Q: What surface of the target does this nanobody cover?

A: The target is a bacterial peptidyl-prolyl cis-trans isomerase. The nanobody covers a patch rich in aromatic and aliphatic side chains, drawn from strands, helices and loops, with charged residues alongside. Every structure and change in binding described here is computed, not measured.

Q: Here is the target: MPLSESDQPYIKTASGLEYRSLEEGQGEKPEASSTVTVHYMGCFEDGEQFDSSYDRDEPTTFPLSGVIPGWTEGLQLMSSGSKYQFRIPYDLGYGEAGYSGVIPPKATLYFEIELISFK

And the starting nanobody: QVQLVESGGGMVQPGGSLRLSCAASGFTFDDYYMSWVRRAPGKGPEWVSTINWGGSRTSYADSVKGRFTISRDNAKNTLYLQMNSLKPEDTALYYCARTLLILGGLGPDHWGQGTQVTVSS

Computed backbone of the complex, before any changes:
Amino acid sequence: MPLSESDQPYIKTASGLEYRSLEEGQGEKPEASSTVTVHYMGCFEDGEQFDSSYDRDEPTTFPLSGVIPGWTEGLQLMSSGSKYQFRIPYDLGYGEAGYSGVIPPKATLYFEIELISFK
Amino acid sequence: QVQLVESGGGMVQPGGSLRLSCAASGFTFDDYYMSWVRRAPGKGPEWVSTINWGGSRTSYADSVKGRFTISRDNAKNTLYLQMNSLKPEDTALYYCARTLLILGGLGPDHWGQGTQVTVSS
Repeated sequence: MPLSESDQPYIKTASGLEYRSLEEGQGEKPEASSTVTVHYMGCFEDGEQFDSSYDRDEPTTFPLSGVIPGWTEGLQLMSSGSKYQFRIPYDLGYGEAGYSGVIPPKATLYFEIELISFK
Repeated sequence: QVQLVESGGGMVQPGGSLRLSCAASGFTFDDYYMSWVRRAPGKGPEWVSTINWGGSRTSYADSVKGRFTISRDNAKNTLYLQMNSLKPEDTALYYCARTLLILGGLGPDHWGQGTQVTVSS
């Protein structure tokens, strides 16, 4: 599943995380201690997909305390029902080292995330 | 229910070989990255190897590169670890793990009971 096309510019936060809204939800937003249920896809800068819950046809549940820092920050910007895209610089992902053979060193990661619910 | 069942462990002399298997059920196996993680006596978990959903990308800890080979057979829902040139320091309980990259580090979301590998003369 490729990233959805959007004409909206990315917004950069103080940490360097970049995001843009494709759809806005309503209500409260997760906290760093929350557990979120999402649909998501992730790809590299060249467009190669490395993960997708859409391809599994099953939402995935993550504790925000156990994910990469860009996700921890990014999900806290979203209300349930939101769909956002993120550009995650490597400092908020897998860093200079990457994850040998899977995530390259200094990889910028792109995500499209649909927040279904959280608790 | 996700189930991961490891097998193929045992006792082997230094320089020997073993092939570990992990039977997966309760999820669509070829949609997930899979990993091997080991826990030596008195130590915490150590990541060994990871393979992507199709098997086209593999990665290994430096301590096992050139000796261990991870593979998968998606038609049989089975993950493998071929271990050659085994050393006493490879002695550990080896776990099959389902891996989501978003869960930083060696953060698998499920793993099995493990299979014991003992390398001793």

Numbering each chain sequentially, without an antibody scheme, where do they meet?

A: The binder's CDR1 reaches target R56, F50 and V102. CDR2 touches target E48, F50 and the loop around Y99, while CDR3 lies against target residues including Y40, F62, V67 and W71. This is the initial working design, and any variant that beats it takes over.

Q: How does R57Y/T58Q compare with it?

A: It probably underperforms. In CDR2, R57 forms a salt bridge with target E48, and T58 grazes target G101. The variant cannot be placed reliably, and neither replacement can be blamed alone. The starting design stays.

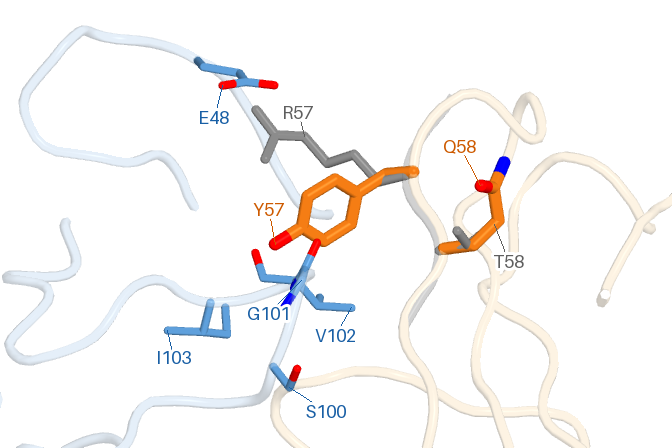
R57Y/T58Q laid onto the earlier pose, with old side chains gray, new ones orange, and target E48 and S100 to I103 blue. Here and below, any dashes link polar atoms that lie close in one sampled model; the text follows the consensus of the predictions, so the two can differ.

Q: Does D31G leave predicted binding unchanged?

A: No, predicted binding rises sharply. In CDR1, D31 rests against R56, on a target helix, whereas G31 hydrogen bonds to that arginine through its backbone. Binder L100 also gains target T60, while binder S59 loses target G101. Glycine's flexibility may let the main chain approach the arginine more closely. D31G enters the working design.

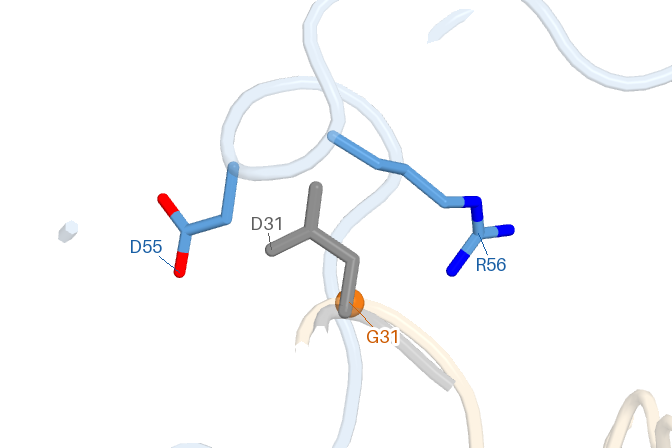
D31G beside target D55 and R56.

Q: What is the verdict on G104Y/L106N?

A: Neutral, by prediction. In CDR3, Y104 keeps glycine's backbone hydrogen bond with target G66 and adds contact with target V67. N106 leans on target Y99, as the leucine does. The added contact brings no net benefit, and the pair is set aside.

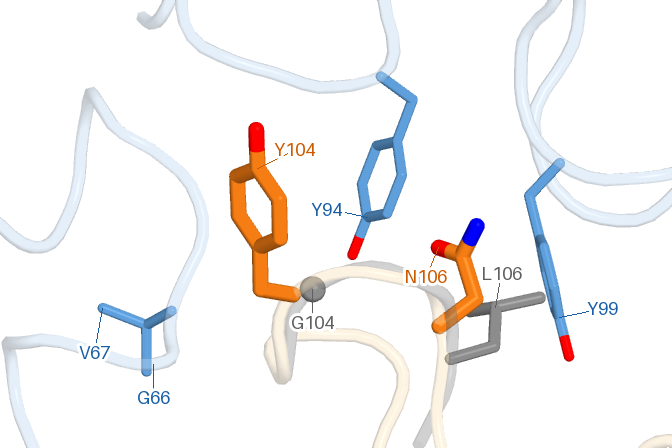
G104Y/L106N with target G66, V67, Y94 and Y99.

Q: Which way does G104L/L106N shift affinity?

A: Upward; affinity is predicted to rise. L104 keeps the backbone bond and nestles against G66, V67 and I68 in a target loop, while N106 still touches target Y99. Only position 104 differs from the previous trial, so leucine seems to fit this nonpolar loop better than tyrosine. Both replacements are carried forward.

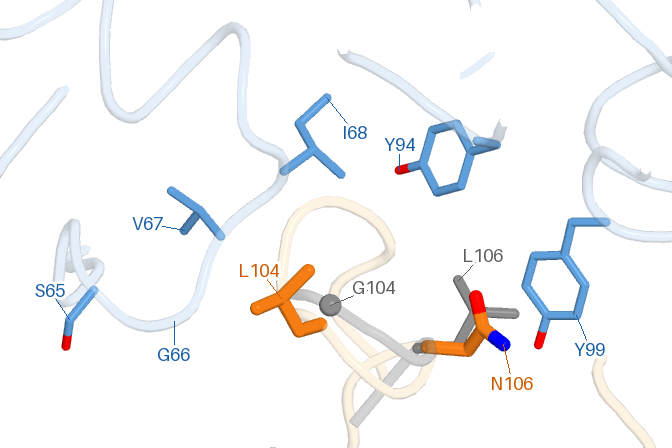
G104L/L106N with target G66, V67, I68 and Y99.

Q: If the binder carries T50F/L100W, does it bind more strongly?

A: No, modelled binding weakens greatly. In CDR2, T50 hydrogen bonds to target Y99; binder F50 touches target Y99 and V102 but has no hydroxyl to offer. In CDR3, W100 keeps leucine's contacts with target T60 and F62 and also reaches R56. The binder's framework W47 loses its hydrogen bond to target Y99, and binder T28 loses target R56. Lost polar bonds or crowding could be responsible. Neither replacement is kept.

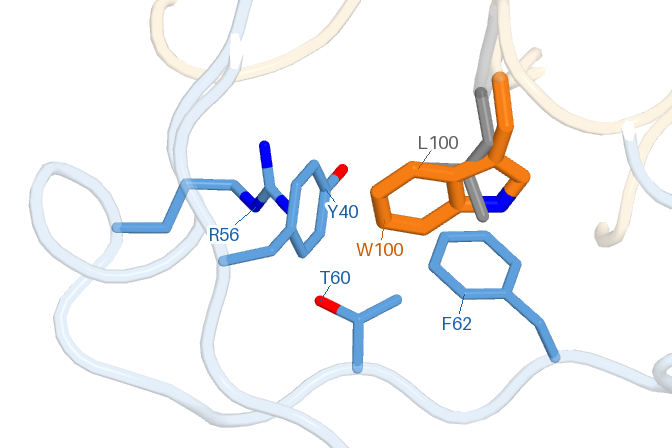
L100W among target Y40, R56, T60 and F62.

Q: True or false: D30S changes binding very little.

A: True, according to the prediction. Neither side chain at this CDR1 position makes lasting contact with the target. Binder W47 loses its hold on target Y99, at no evident cost. The working design keeps D30.

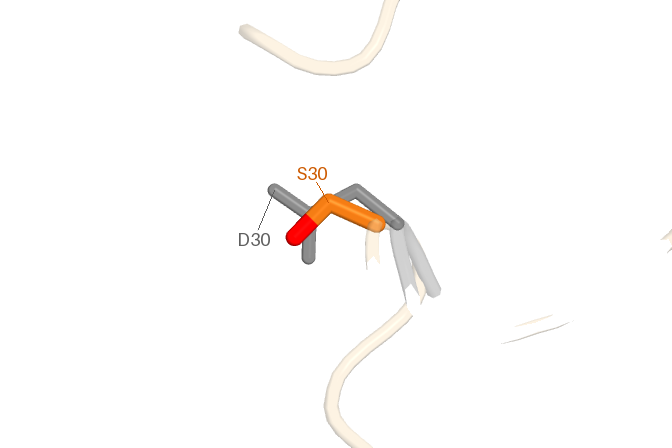
D30S, with no target residue near enough to draw.

Q: How does Y33I fare against the working design?

A: It probably does worse. In CDR1, Y33 hydrogen bonds to the backbone of target F50 and lies against target F50 and V102. Isoleucine, shorter and without a hydroxyl, only brushes them. Binder W47 and T50 also lose their hydrogen bonds to target Y99, so the tyrosine may help seat its neighbours. Y33 stays.

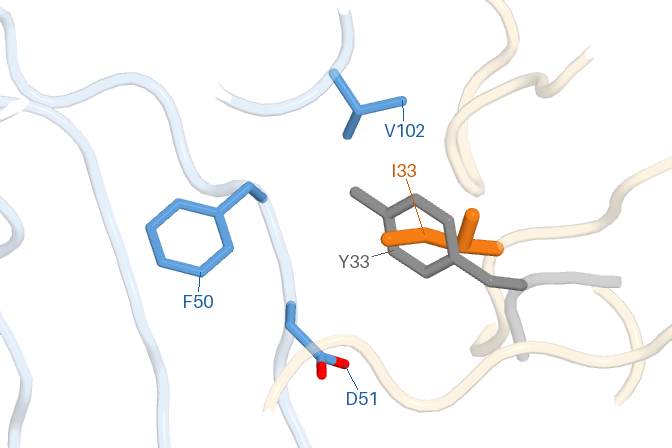
Y33I near target F50, D51 and V102.

Q: Is binding the same with G31Y?

A: No, computed binding goes down. Y31 contacts target D55 and R56, but the backbone bond to R56 disappears. Contacts shift elsewhere too, with binder L100 losing target T60 and binder L101 gaining target I103. A close backbone approach appears worth more here than a large ring, and G31 remains.

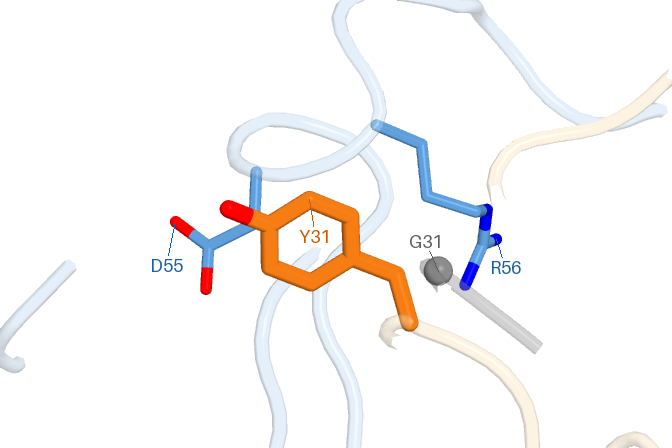
G31Y beside target D55 and R56.

Q: And the verdict on Y32L?

A: Strongly detrimental, by prediction. In CDR1, Y32 rests on target R56 and hydrogen bonds to both it and target E58. The variant has no dependable pose, but leucine's side chain cannot form such bonds, which plausibly makes it a poor partner for these charged residues. Y32 is retained.

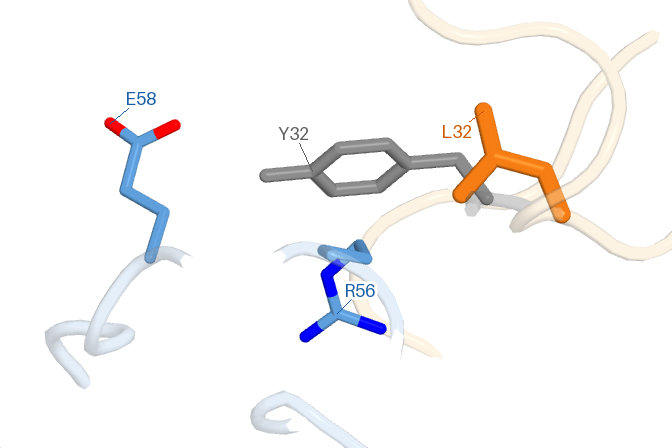
Y32L with target R56 and E58.

Q: In which direction does I102Y move affinity?

A: Downward; predicted affinity drops steeply. In CDR3, I102 sits among target Y40, F62, V67, W71 and F111, with a backbone hydrogen bond to target I68. No convincing placement emerges with tyrosine, whose ring may be too large for this hydrophobic pocket. The working design stands.

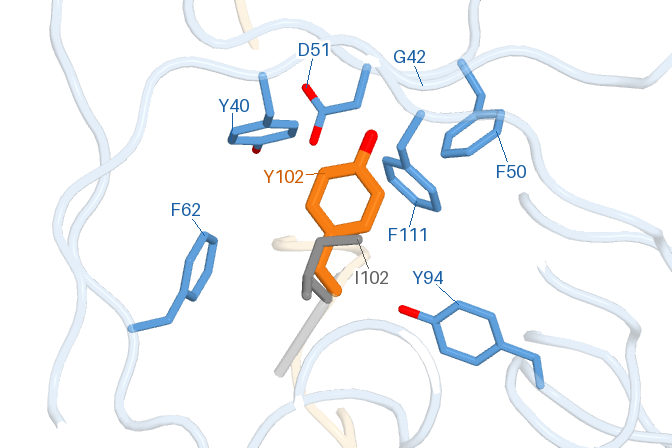
I102Y with target Y40, F50, F62, Y94 and F111.

Q: Would L100Y/L101N strengthen binding?

A: No, binding is expected to weaken severely. In CDR3, L100 covers target T60 and F62, while L101 touches target Y99 and V102 and bonds through its backbone to target Y94. The variant's pose is uncertain. Extra bulk at 100 or polarity at 101 could spoil the nonpolar fit, and both leucines stay.

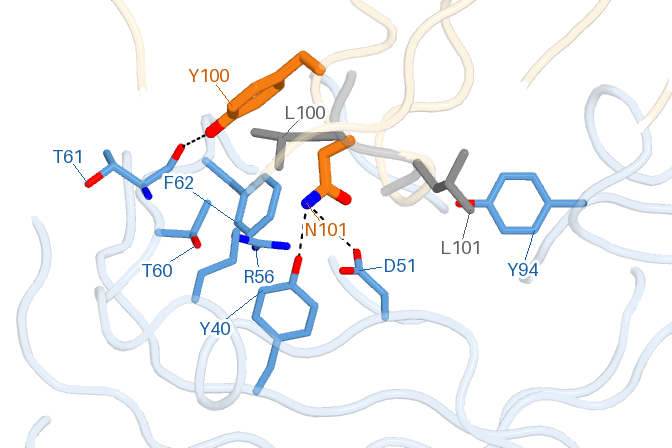
L100Y/L101N with target Y40, R56, T60, F62 and Y94.

Q: True or false: I102E makes little difference to binding.

A: False; predicted binding deteriorates badly. Isoleucine fills the target's aromatic pocket, but the glutamate variant finds no reliable position. Burying a carboxylate there would mean stripping away its water, a likely reason for the loss. The replacement is dropped.

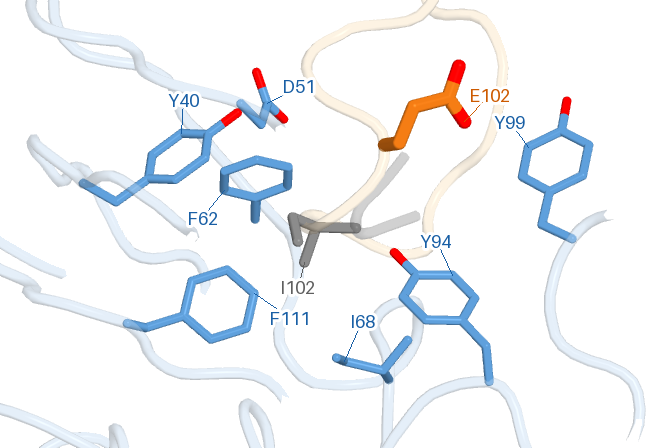
I102E laid onto the earlier pose, with target Y40, F62, I68 and F111.

Q: How does W53F/I102S measure up?

A: It probably falls far below the working design. In CDR2, W53 touches target F50 and D51, and F53 keeps only F50. S102 loses the pocket contacts and the bond to target I68, merely skimming target Y94. Binder W47 and T50 lose their bonds to target Y99 as well. Serine is likely too small and polar to fill the pocket, though W53F may contribute. Neither is adopted.

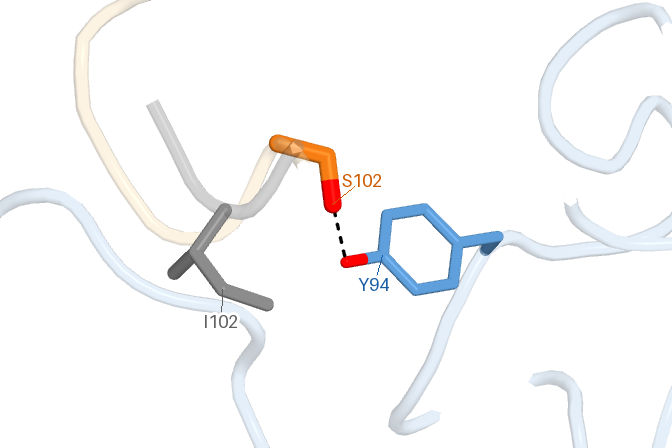
I102S near target Y94, with the old binder laid onto the new pose.

Q: Does L101E/I102M leave binding as it is?

A: No, modelled binding falls a long way. L101 and I102 supply nonpolar contacts with the target's Y99 loop and pocket, and the variant gives no trustworthy pose to compare. The charge at 101 or methionine's longer, unbranched shape could be at fault. The working design is unchanged.

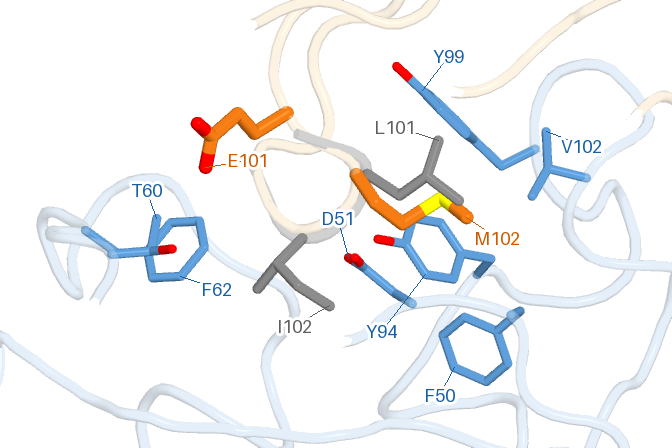
L101E/I102M with target F50, F62, Y94, Y99 and V102.

Q: What is the verdict on R57A/L104E?

A: Predicted to be neutral. A57 gives up the salt bridge with target E48 and only grazes target G101. E104 keeps the backbone bond and the packing against target G66 and V67, presumably through its methylene groups, but loses I68. Unless the replacements offset each other, the salt bridge looks dispensable. R57 and L104 stay.

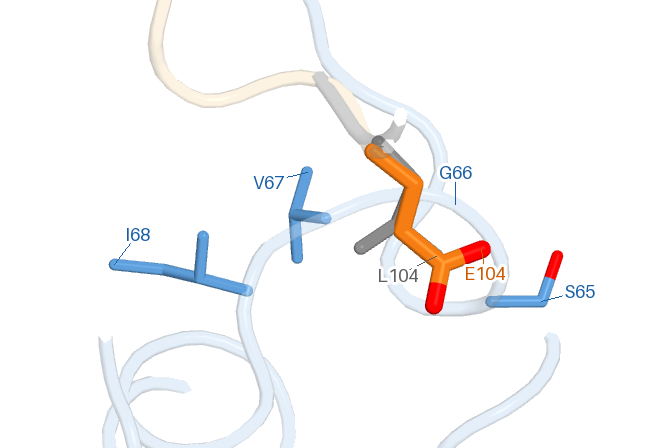
L104E along target S65, G66, V67 and I68.

Q: Where does G31S/I102E take affinity?

A: Downward; computed affinity falls sharply. G31 bonds to target R56 and I102 occupies the pocket, but the variant cannot be positioned with any certainty. I102E alone already causes a large predicted loss, so it could account for this one, leaving serine's effect unknown. Both are left out.

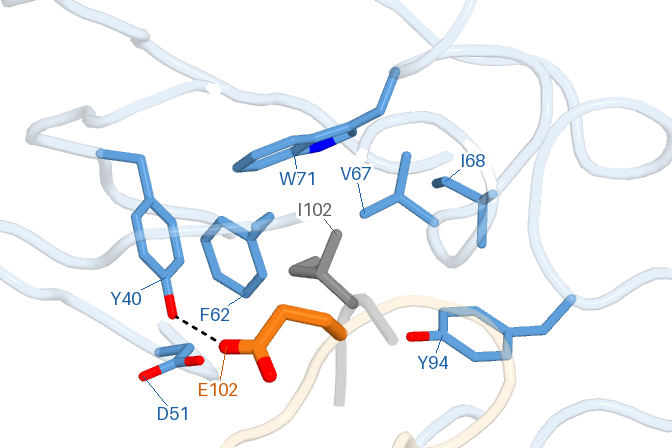
I102E with target Y40, F62, V67, I68 and W71.

Q: If the binder carries W53P/P108I, does binding get stronger?

A: Yes, it is predicted to strengthen. P53 gives up tryptophan's contacts with target F50 and D51, and position 108, in CDR3, has no persistent target contact before or after. Binder S59 gains target Y99 and binder L101 gains target I103, while Y99 loses its bond with binder W47 and its contact with binder N106. These contacts do not clearly explain the gain; altered loop shape is one possibility. Both replacements join the working design.

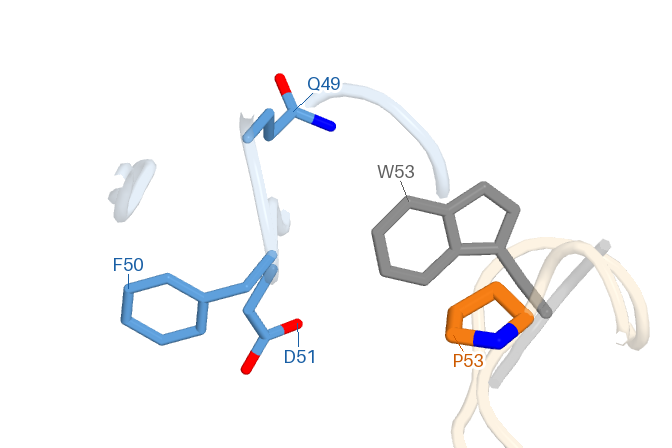
W53P beside target Q49, F50 and D51.

Q: True or false: I102P/L104Q hardly changes binding.

A: False; modelled binding deteriorates. P102 keeps target Y40, F62 and W71 and the backbone bond to I68, but loses V67 and F111. Q104 trades contact with target I68 for a hydrogen bond to the backbone of V67. Binder T50 and S59 also lose target Y99. Proline may fill the pocket less completely, though the two effects cannot be separated. Neither replacement is kept.

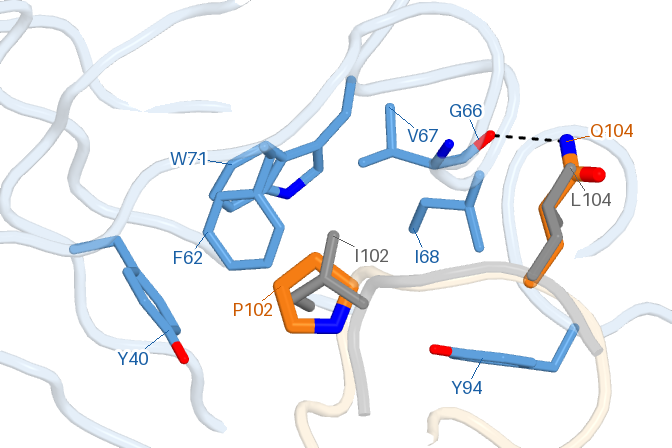
I102P/L104Q with target Y40, F62, G66, V67, I68 and W71.

Q: Which design ranks best overall?

A: The one carrying D31G/W53P/G104L/L106N/P108I, which has a confidently modelled interface and is predicted to bind far better than the start. Its sequence is: QVQLVESGGGMVQPGGSLRLSCAASGFTFDGYYMSWVRRAPGKGPEWVSTINPGGSRTSYADSVKGRFTISRDNAKNTLYLQMNSLKPEDTALYYCARTLLILLGNGIDHWGQGTQVTVSS

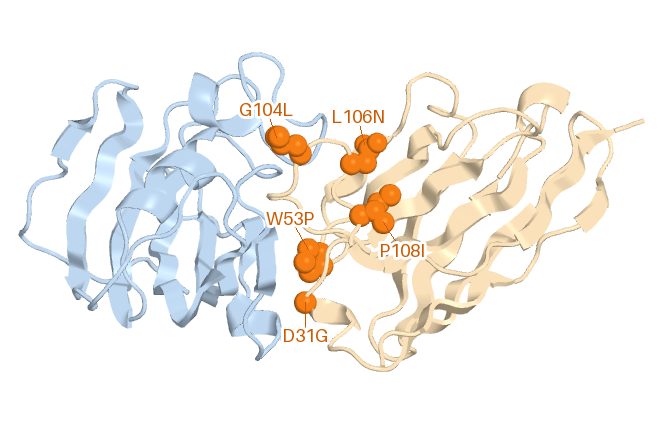
The whole final complex, with the target pale blue, the binder pale orange and side chains that differ from the start as orange spheres.

Q: What does this target want from a binder?

A: The predictions favor an aliphatic CDR3 centred on I102, which fills the pocket of target Y40, F62, V67, W71 and F111. Leucines at binder 100, 101 and 104 cover the nearby surface, and backbone bonds to target G66, I68 and Y94 hold the loop. In CDR1 they favor glycine at 31, close to target R56, and tyrosines at 32 and 33 that both pack and hydrogen bond. Binder T50 offers a small hydroxyl side chain to target Y99, while binder D30, W53 and perhaps R57 look replaceable.

They disfavor tyrosine or glutamate at 102, a large ring at 31, and aliphatic substitutes for either CDR1 tyrosine. Aromatics at 50 or 100, polar residues at 101, and serine, methionine or proline at 102 also look risky, though that evidence comes only from paired replacements.